Shaping an antibody Fv against dihydroneopterin aldolase

The starting design is an antibody Fv whose heavy chain (HC) and light chain (LC) both rest on a largely helical surface of dihydroneopterin aldolase from Gammaproteobacteria. None of these binders has been made or assayed; all structures and outcomes are computed.

Target sequence: MMDILFIDRLTVMAYIGINDWEKNCLQKLIFDLQLSCNTEFFEDHQSVVSYIDYTHVNQVILSLVSQKHFYLIEDVANLIANTLIEKFCIYWVRVKVNKPGAIHNACNVGICVERKNKTLLKSLKKS

Starting design: VH: EVTLKESGPALVKPTQTLTLTCTFSGFSLRTSNRAAGWIRQPPGKALEWLANIRFSIIKRYNPSLKNRLTISKDTSKNQVVLTMTNMDPVDTATYYCARAIFLAFDVWGQGTMVTVSS VL: DIQMTQSPSSLSASVGDRVTITCLASEDISIFLAWYQQKPGKAPKLLIYAASRLQSGVPSRFSGSGSGTDYTLTISSLQPEDFATYYCQQSDKYPFTFGGGTKVEIK

Folding the sequences together gives this model.
Amino acid sequence: MMDILFIDRLTVMAYIGINDWEKNCLQKLIFDLQLSCNTEFFEDHQSVVSYIDYTHVNQVILSLVSQKHFYLIEDVANLIANTLIEKFCIYWVRVKVNKPGAIHNACNVGICVERKNKTLLKSLKKS
Amino acid sequence: EVTLKESGPALVKPTQTLTLTCTFSGFSLRTSNRAAGWIRQPPGKALEWLANIRFSIIKRYNPSLKNRLTISKDTSKNQVVLTMTNMDPVDTATYYCARAIFLAFDVWGQGTMVTVSS
Amino acid sequence: DIQMTQSPSSLSASVGDRVTITCLASEDISIFLAWYQQKPGKAPKLLIYAASRLQSGVPSRFSGSGSGTDYTLTISSLQPEDFATYYCQQSDKYPFTFGGGTKVEIK
Repeated sequence: MMDILFIDRLTVMAYIGINDWEKNCLQKLIFDLQLSCNTEFFEDHQSVVSYIDYTHVNQVILSLVSQKHFYLIEDVANLIANTLIEKFCIYWVRVKVNKPGAIHNACNVGICVERKNKTLLKSLKKS
Repeated sequence: EVTLKESGPALVKPTQTLTLTCTFSGFSLRTSNRAAGWIRQPPGKALEWLANIRFSIIKRYNPSLKNRLTISKDTSKNQVVLTMTNMDPVDTATYYCARAIFLAFDVWGQGTMVTVSS
Repeated sequence: DIQMTQSPSSLSASVGDRVTITCLASEDISIFLAWYQQKPGKAPKLLIYAASRLQSGVPSRFSGSGSGTDYTLTISSLQPEDFATYYCQQSDKYPFTFGGGTKVEIK
């Protein structure tokens, strides 16, 4: 059983990019997140239901993105996805990062990464 | 309000097995994805992390104590249990249970002092 | 294991002073650092998580900063109730490890 929590258009001002002018200029990054949540486990003849605290997820993402200058949006996306998988023990995530205005003649440039927690997913398949 | 209370023996002889129980109030172990863990503190010394459990199936142990520790939870009693084998006088410490928020421990029990001596 | 080095090991300060405690990790722990306050005979109390996030119910005079290997806990105006030992803890990699502690004494 897998319910999806989503957080749309989470907007963060960040230092991002490889160009010299980007080192001193905050730029907008826009995040769309999808997280597996409300996980039910069976143990000792009882189901266990878990929920994700999306407020803590949001706060951690803000701190991760603001910690330093990142060069590539791919690095930001991977960091967020891996943190959600490993630290929050979420079994599936999709992280989309958008950098508006990164290409002159495009409205938006972005990356979407998807990650699974294989160990946790194996546990969920047993029935 | 969430509270945690450790229970177990105050005195254990060397080589014996210690069993500590942490009872949660105001928080259900059945309906939360938050981790629970055990931390100890020898008298006058720094804190040492022992073990964490999440979802009854995700267990992590301090590798320096790996073969001596077992952590489990009993959702029907709202309890987390730590078992530590082959106790030695150097294991004398206050043992805390705690609940984790983003792998930081946001609620702690009062602690229970365990003395290991002949 | 990741070693956490706190400095100073002890300090004395007056009420109203700005107090700074540092914590150095032996390798990059991103932002996965917490600060705890422990009073004699009591359990630790979480002050800061994720390097800079203030735990609910903690006075705003406490703040955390840093990333990577270098972290700082600041008390902007020391109060009599801030007499305690302070610990940092990394949660980036298992096993989780704590600093040696900083004892804050009020003159």

Numbering is sequential along each chain, and residues without an HC or LC prefix belong to the target. HC F102 sits among V60, T83, K87 and F88, while HC F55 covers F41, S50 and C89. LC I31 and LC F32 meet L64, and LC R53 hydrogen-bonds to Q59 and S63. Each mutant is built on and compared with the reference, the best design so far.

1. HC S32->D replaces a CDR-H1 serine that only grazes V49. Predicted affinity is lower, so the start remains the reference. The aspartate lies against Y51. The contacts do not explain the loss, though stripping water from a charge without giving it a partner may be costly.

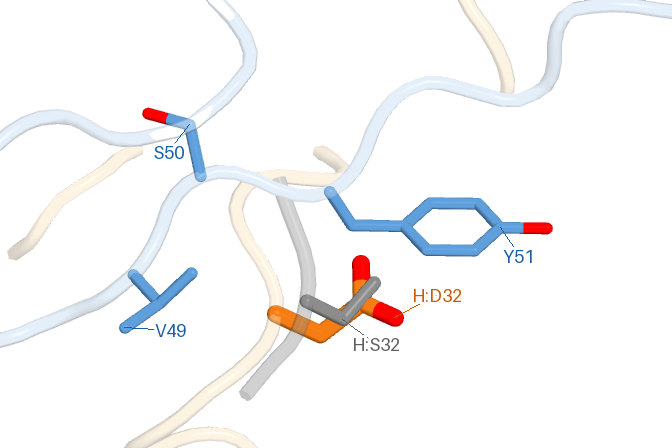
HC S32->D near target V49, S50 and Y51, with the old side chain gray, the new one orange and target residues blue. These views use one predicted model apiece and draw its polar contacts as dashes; the text goes by what most predictions agree on, which may be fewer bonds.

2. HC F102->L + HC L103->D alters CDR-H3, where the phenylalanine touches V60, T83, K87 and F88 and the leucine leans on K87. The modelled interface improves, and this becomes the reference. HC L102 keeps all those neighbours except T83, and HC D103 forms a salt bridge with K87. Pairing the lysine's charge is a plausible gain, but the two mutations are not tested separately.

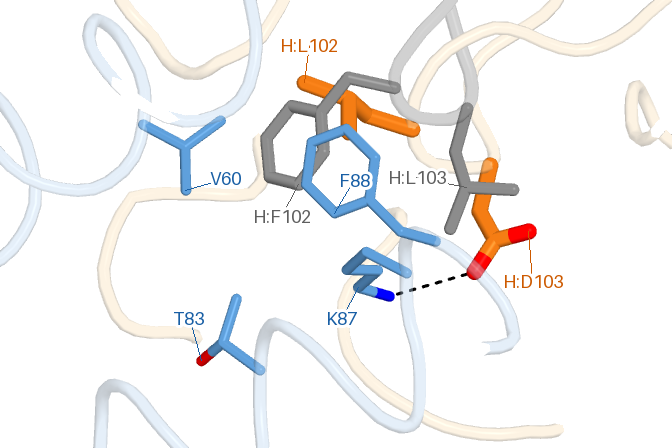
HC F102->L + HC L103->D with target V60, T83, K87 and F88.

3. HC R30->K + LC S30->G changes residues that hydrogen-bond to Q46 and Q67, respectively. The mutant ranks about level with the reference and is not kept. Lysine preserves the bond to Q46, while glycine merely brushes Q67. The serine's bond may be worth little, as is common where water can substitute.

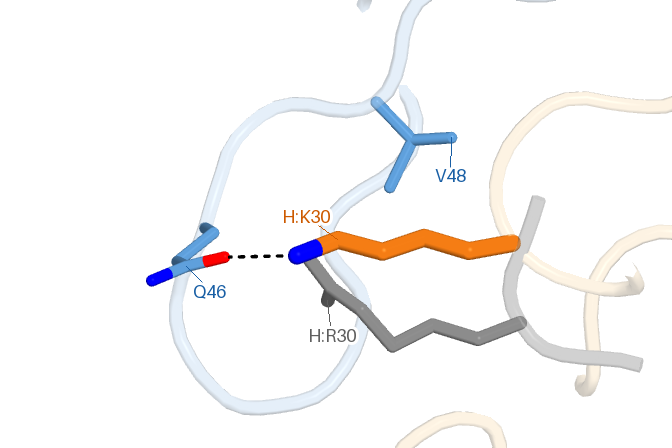
HC R30->K beside target Q46 and V48.

4. LC S30->I + LC F32->W changes CDR-L1, where the serine bonds to Q67 and the phenylalanine contacts L64, T83 and K87. Predicted binding is stronger, and both mutations are carried forward. LC I30 lightly touches L64, Q67 and L79, and LC W32 spans V60, T83 and K87. Added nonpolar surface from the pair may outweigh the lost hydrogen bonds, including one from the LC D92 backbone to K87.

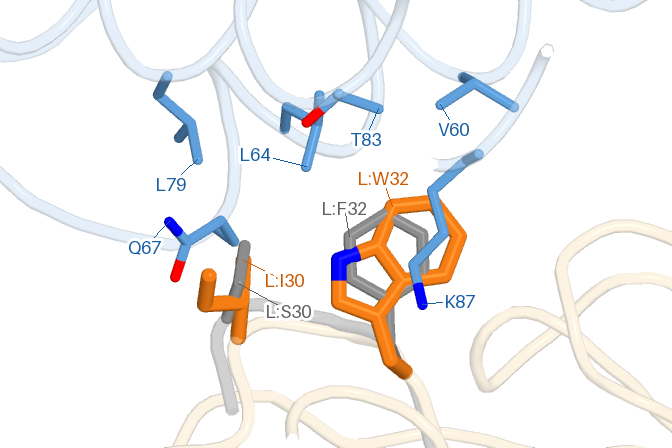
LC S30->I + LC F32->W with target V60, L64, Q67, L79, T83 and K87.

5. LC R53->F replaces the CDR-L2 arginine that lies along Q59 and hydrogen-bonds to its backbone and to S63. The mutant ranks higher and takes over as the reference. The ring rests against H56, Q59, V60 and S63, on successive turns of a helix. Even polar residues offer surface for packing, and a flat, rigid ring probably covers it better than a flexible, charged chain.

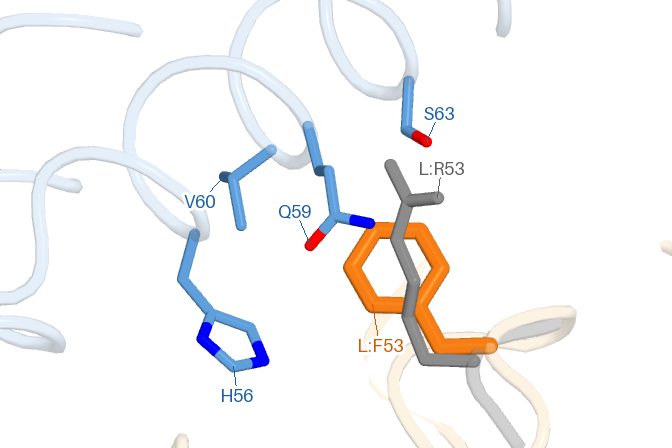
LC R53->F with target H56, Q59, V60 and S63.

6. HC I57->T + HC L102->N makes two nonpolar residues polar; the first touches T119, the second K87 and F88. The modelled interface deteriorates, and the pair is dropped. HC T57 hydrogen-bonds to S123, and HC N102 to H56 and the K87 backbone. However, LC Y49 loses its bond to H56 and HC R54 its bond to K87, so the mutant may just exchange hydrogen bonds while giving up nonpolar contact.

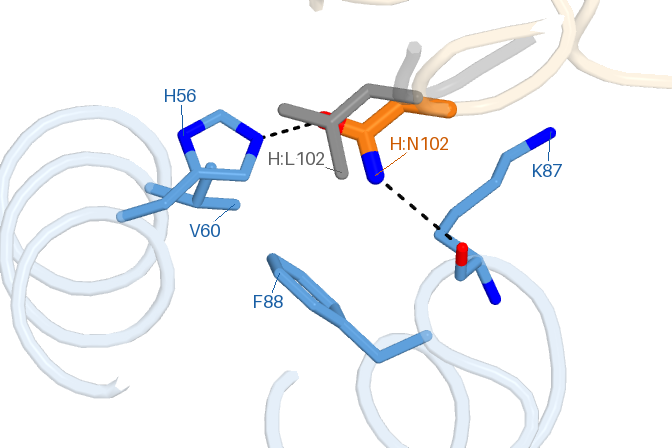
HC L102->N among target H56, V60, K87 and F88.

7. HC A35->P changes a CDR-H1 alanine with no lasting contact to the target. Predicted affinity is essentially unchanged, and the reference stands. Proline also stays off the target, and its backbone constraint appears to be tolerated.

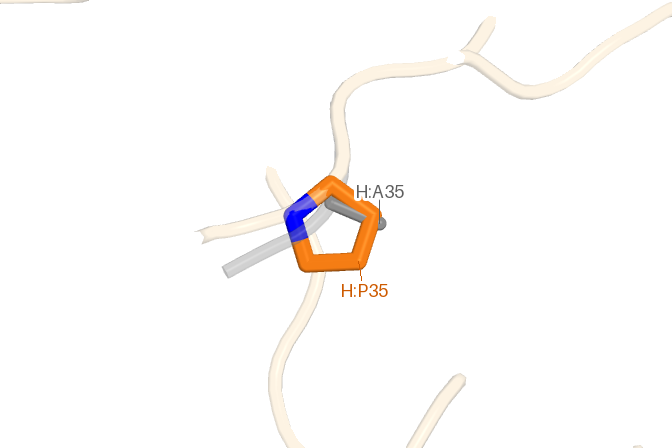
HC A35->P, with no target residue near enough to be drawn.

8. HC I57->L + LC F53->P replaces the isoleucine on T119 and the ring over H56, Q59, V60 and S63. Predicted binding is weaker, so neither mutation is kept. HC L57 contacts E43 and D44 instead, and LC P53 hardly reaches Q59. Uncovering the helix is a likely cost, though the HC mutation may contribute, since HC S56 loses a hydrogen bond to E43.

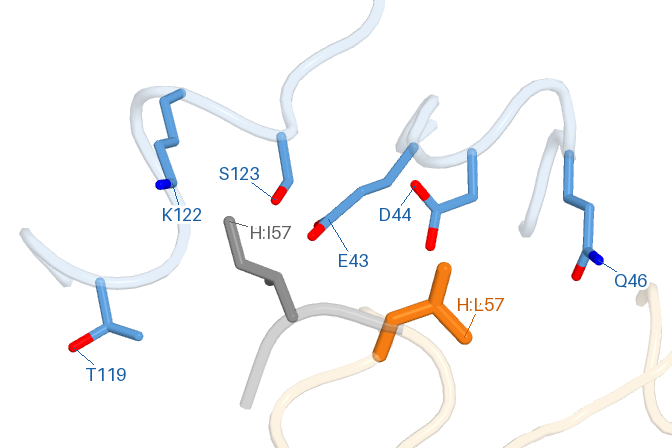
HC I57->L with target residues including E43, D44 and T119.

9. HC I101->Q changes a CDR-H3 residue in marginal contact with H56. The ranking hardly moves, and isoleucine stays. Glutamine lies against H56 and hydrogen-bonds to it, but that may only repay the cost of taking the amide out of water.

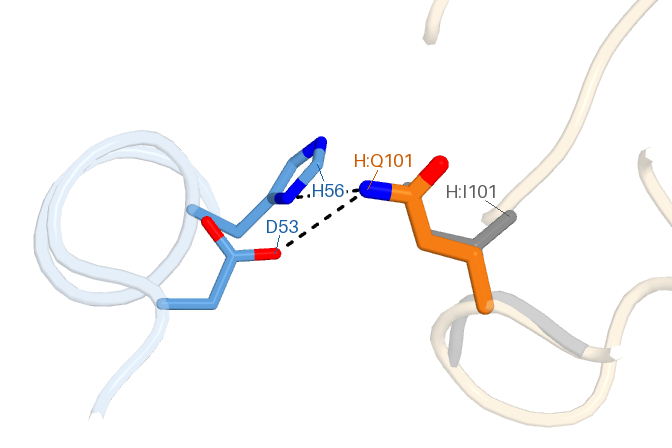
HC I101->Q near target D53 and H56.

10. HC I101->S + LC F53->N replaces the isoleucine skimming H56 and the ring spanning H56 to S63. This mutant ranks lower and is set aside. HC S101 still only skims H56, while LC N53 is left with a hydrogen bond to S63. The contacts point to the missing ring as the likelier cause, although neither mutation is isolated.

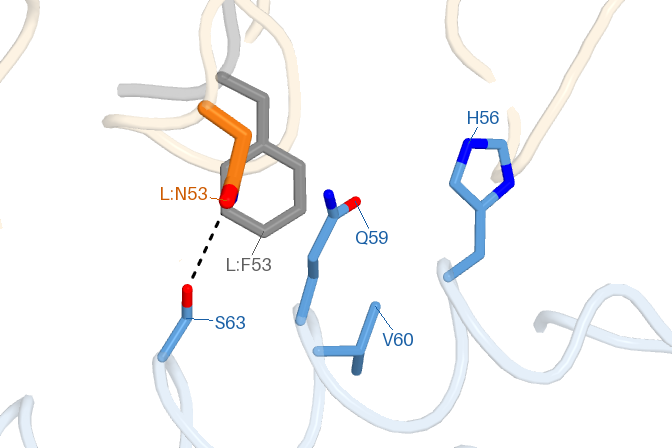
LC F53->N facing target H56, Q59, V60 and S63.

11. HC R30->E + LC F53->L reverses the charge of a residue bonded to Q46 and makes the helix-covering side chain aliphatic. Predicted affinity is lower, and the reference holds. HC E30 touches Q46 without the hydrogen bond, and LC L53 contacts only Q59. Leucine seems to lack the ring's breadth, but the charge reversal could also matter.

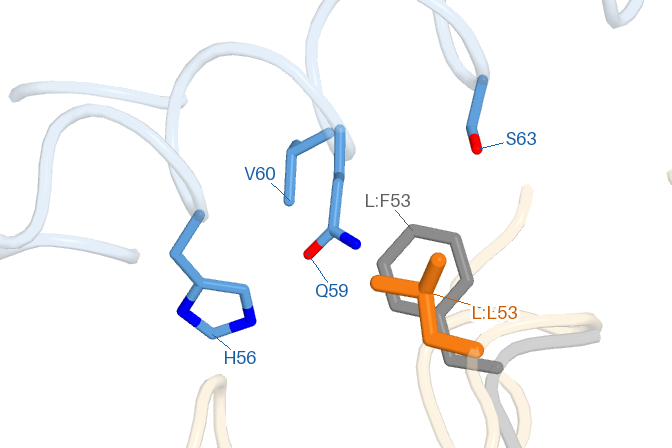
LC F53->L alongside target H56, Q59, V60 and S63.

12. HC F55->L shrinks a CDR-H2 residue that now sits among F41, E43, V48, C89 and L120. The modelled interface is about as good as before, and phenylalanine is retained. Leucine keeps all these contacts but E43, suggesting that this patch accepts hydrophobic bulk with or without a ring.

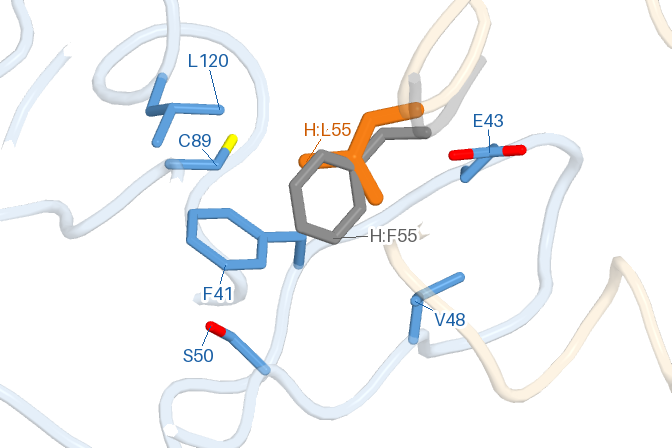
HC F55->L among target F41, E43, V48, S50, C89 and L120.

13. HC N33->M replaces a CDR-H1 asparagine hydrogen-bonded to the Y51 backbone. Predicted binding is much the same, so the mutation is not adopted. Methionine settles against S50 and C89, perhaps trading the bond for packing of similar value.

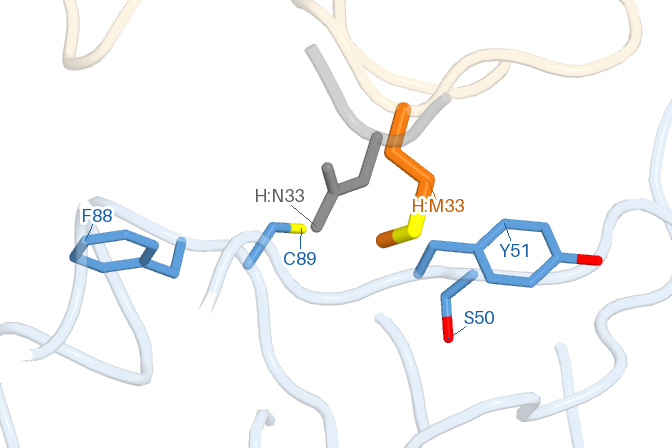
HC N33->M near target S50, Y51, F88 and C89.

14. LC W32->Y changes the aromatic residue lying over V60, T83 and K87. The modelled interface deteriorates, and tryptophan stays. Tyrosine contacts L64 and K87 and hydrogen-bonds to T83, but loses V60, which the original phenylalanine also misses. The larger indole probably fits this surface better than either single ring.

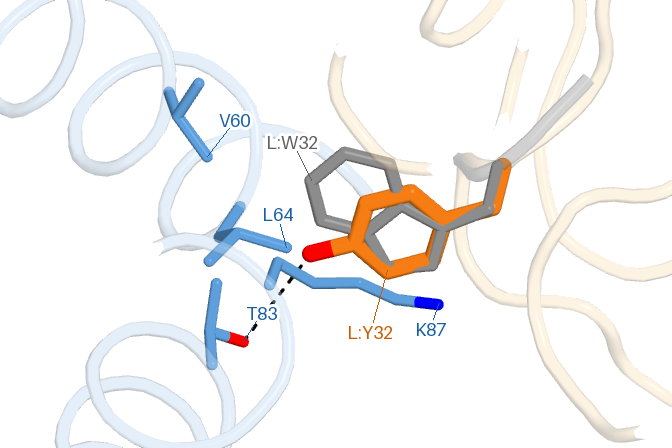
LC W32->Y with target V60, L64, T83 and K87.

15. HC I57->T + LC F53->S puts small hydroxyl side chains in place of the isoleucine on T119 and the ring across H56 to S63. The pair ranks lower and is discarded. HC T57 again bonds to S123, while LC S53 makes no consistent contact. Lost helix coverage fits the result, though the threonine may share responsibility.

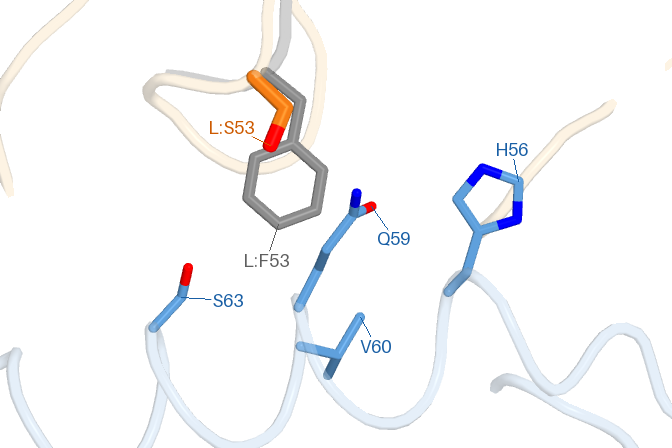
LC F53->S opposite target H56, Q59, V60 and S63.

The best design overall is mutant 5, carrying HC F102->L + HC L103->D + LC S30->I + LC F32->W + LC R53->F. It ranks far higher than the start, and its interface is predicted with confidence.

Final design: VH: EVTLKESGPALVKPTQTLTLTCTFSGFSLRTSNRAAGWIRQPPGKALEWLANIRFSIIKRYNPSLKNRLTISKDTSKNQVVLTMTNMDPVDTATYYCARAILDAFDVWGQGTMVTVSS VL: DIQMTQSPSSLSASVGDRVTITCLASEDIIIWLAWYQQKPGKAPKLLIYAASFLQSGVPSRFSGSGSGTDYTLTISSLQPEDFATYYCQQSDKYPFTFGGGTKVEIK

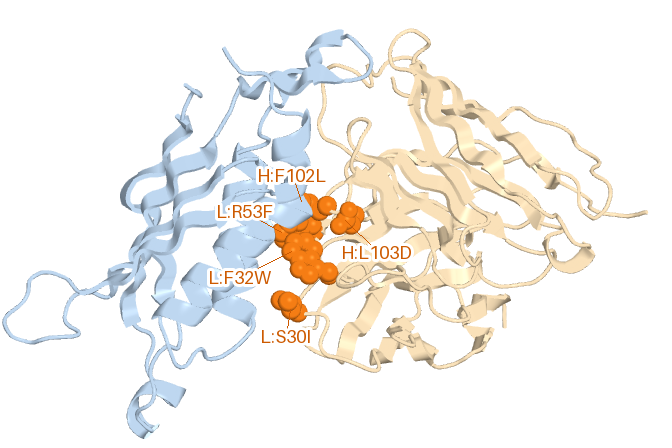
The final complex, with the target pale blue, the binder pale orange and side chains that differ from the start as orange spheres.

Against this target, the predictions favor broad aromatic side chains on the helices: LC F53 over H56, Q59, V60 and S63, and LC W32 over V60, T83 and K87. Single mutations support both choices. They also favor nonpolar HC L102 by F88 together with acidic HC D103 at K87, although that evidence applies only to the pair. LC I30 is compatible with this interface, but its own contribution is unknown.

The patch around F41, V48, C89 and L120 accepts either phenylalanine or leucine at HC 55, and HC 33, HC 35 and HC 101 each tolerate an alternative. The predictions argue against aspartate at HC 32, tyrosine at LC 32, making HC 57 and HC 102 polar together, and every tested combination that removes the ring at LC 53. In these models, broad packing is generally worth keeping even when a replacement offers a new hydrogen bond.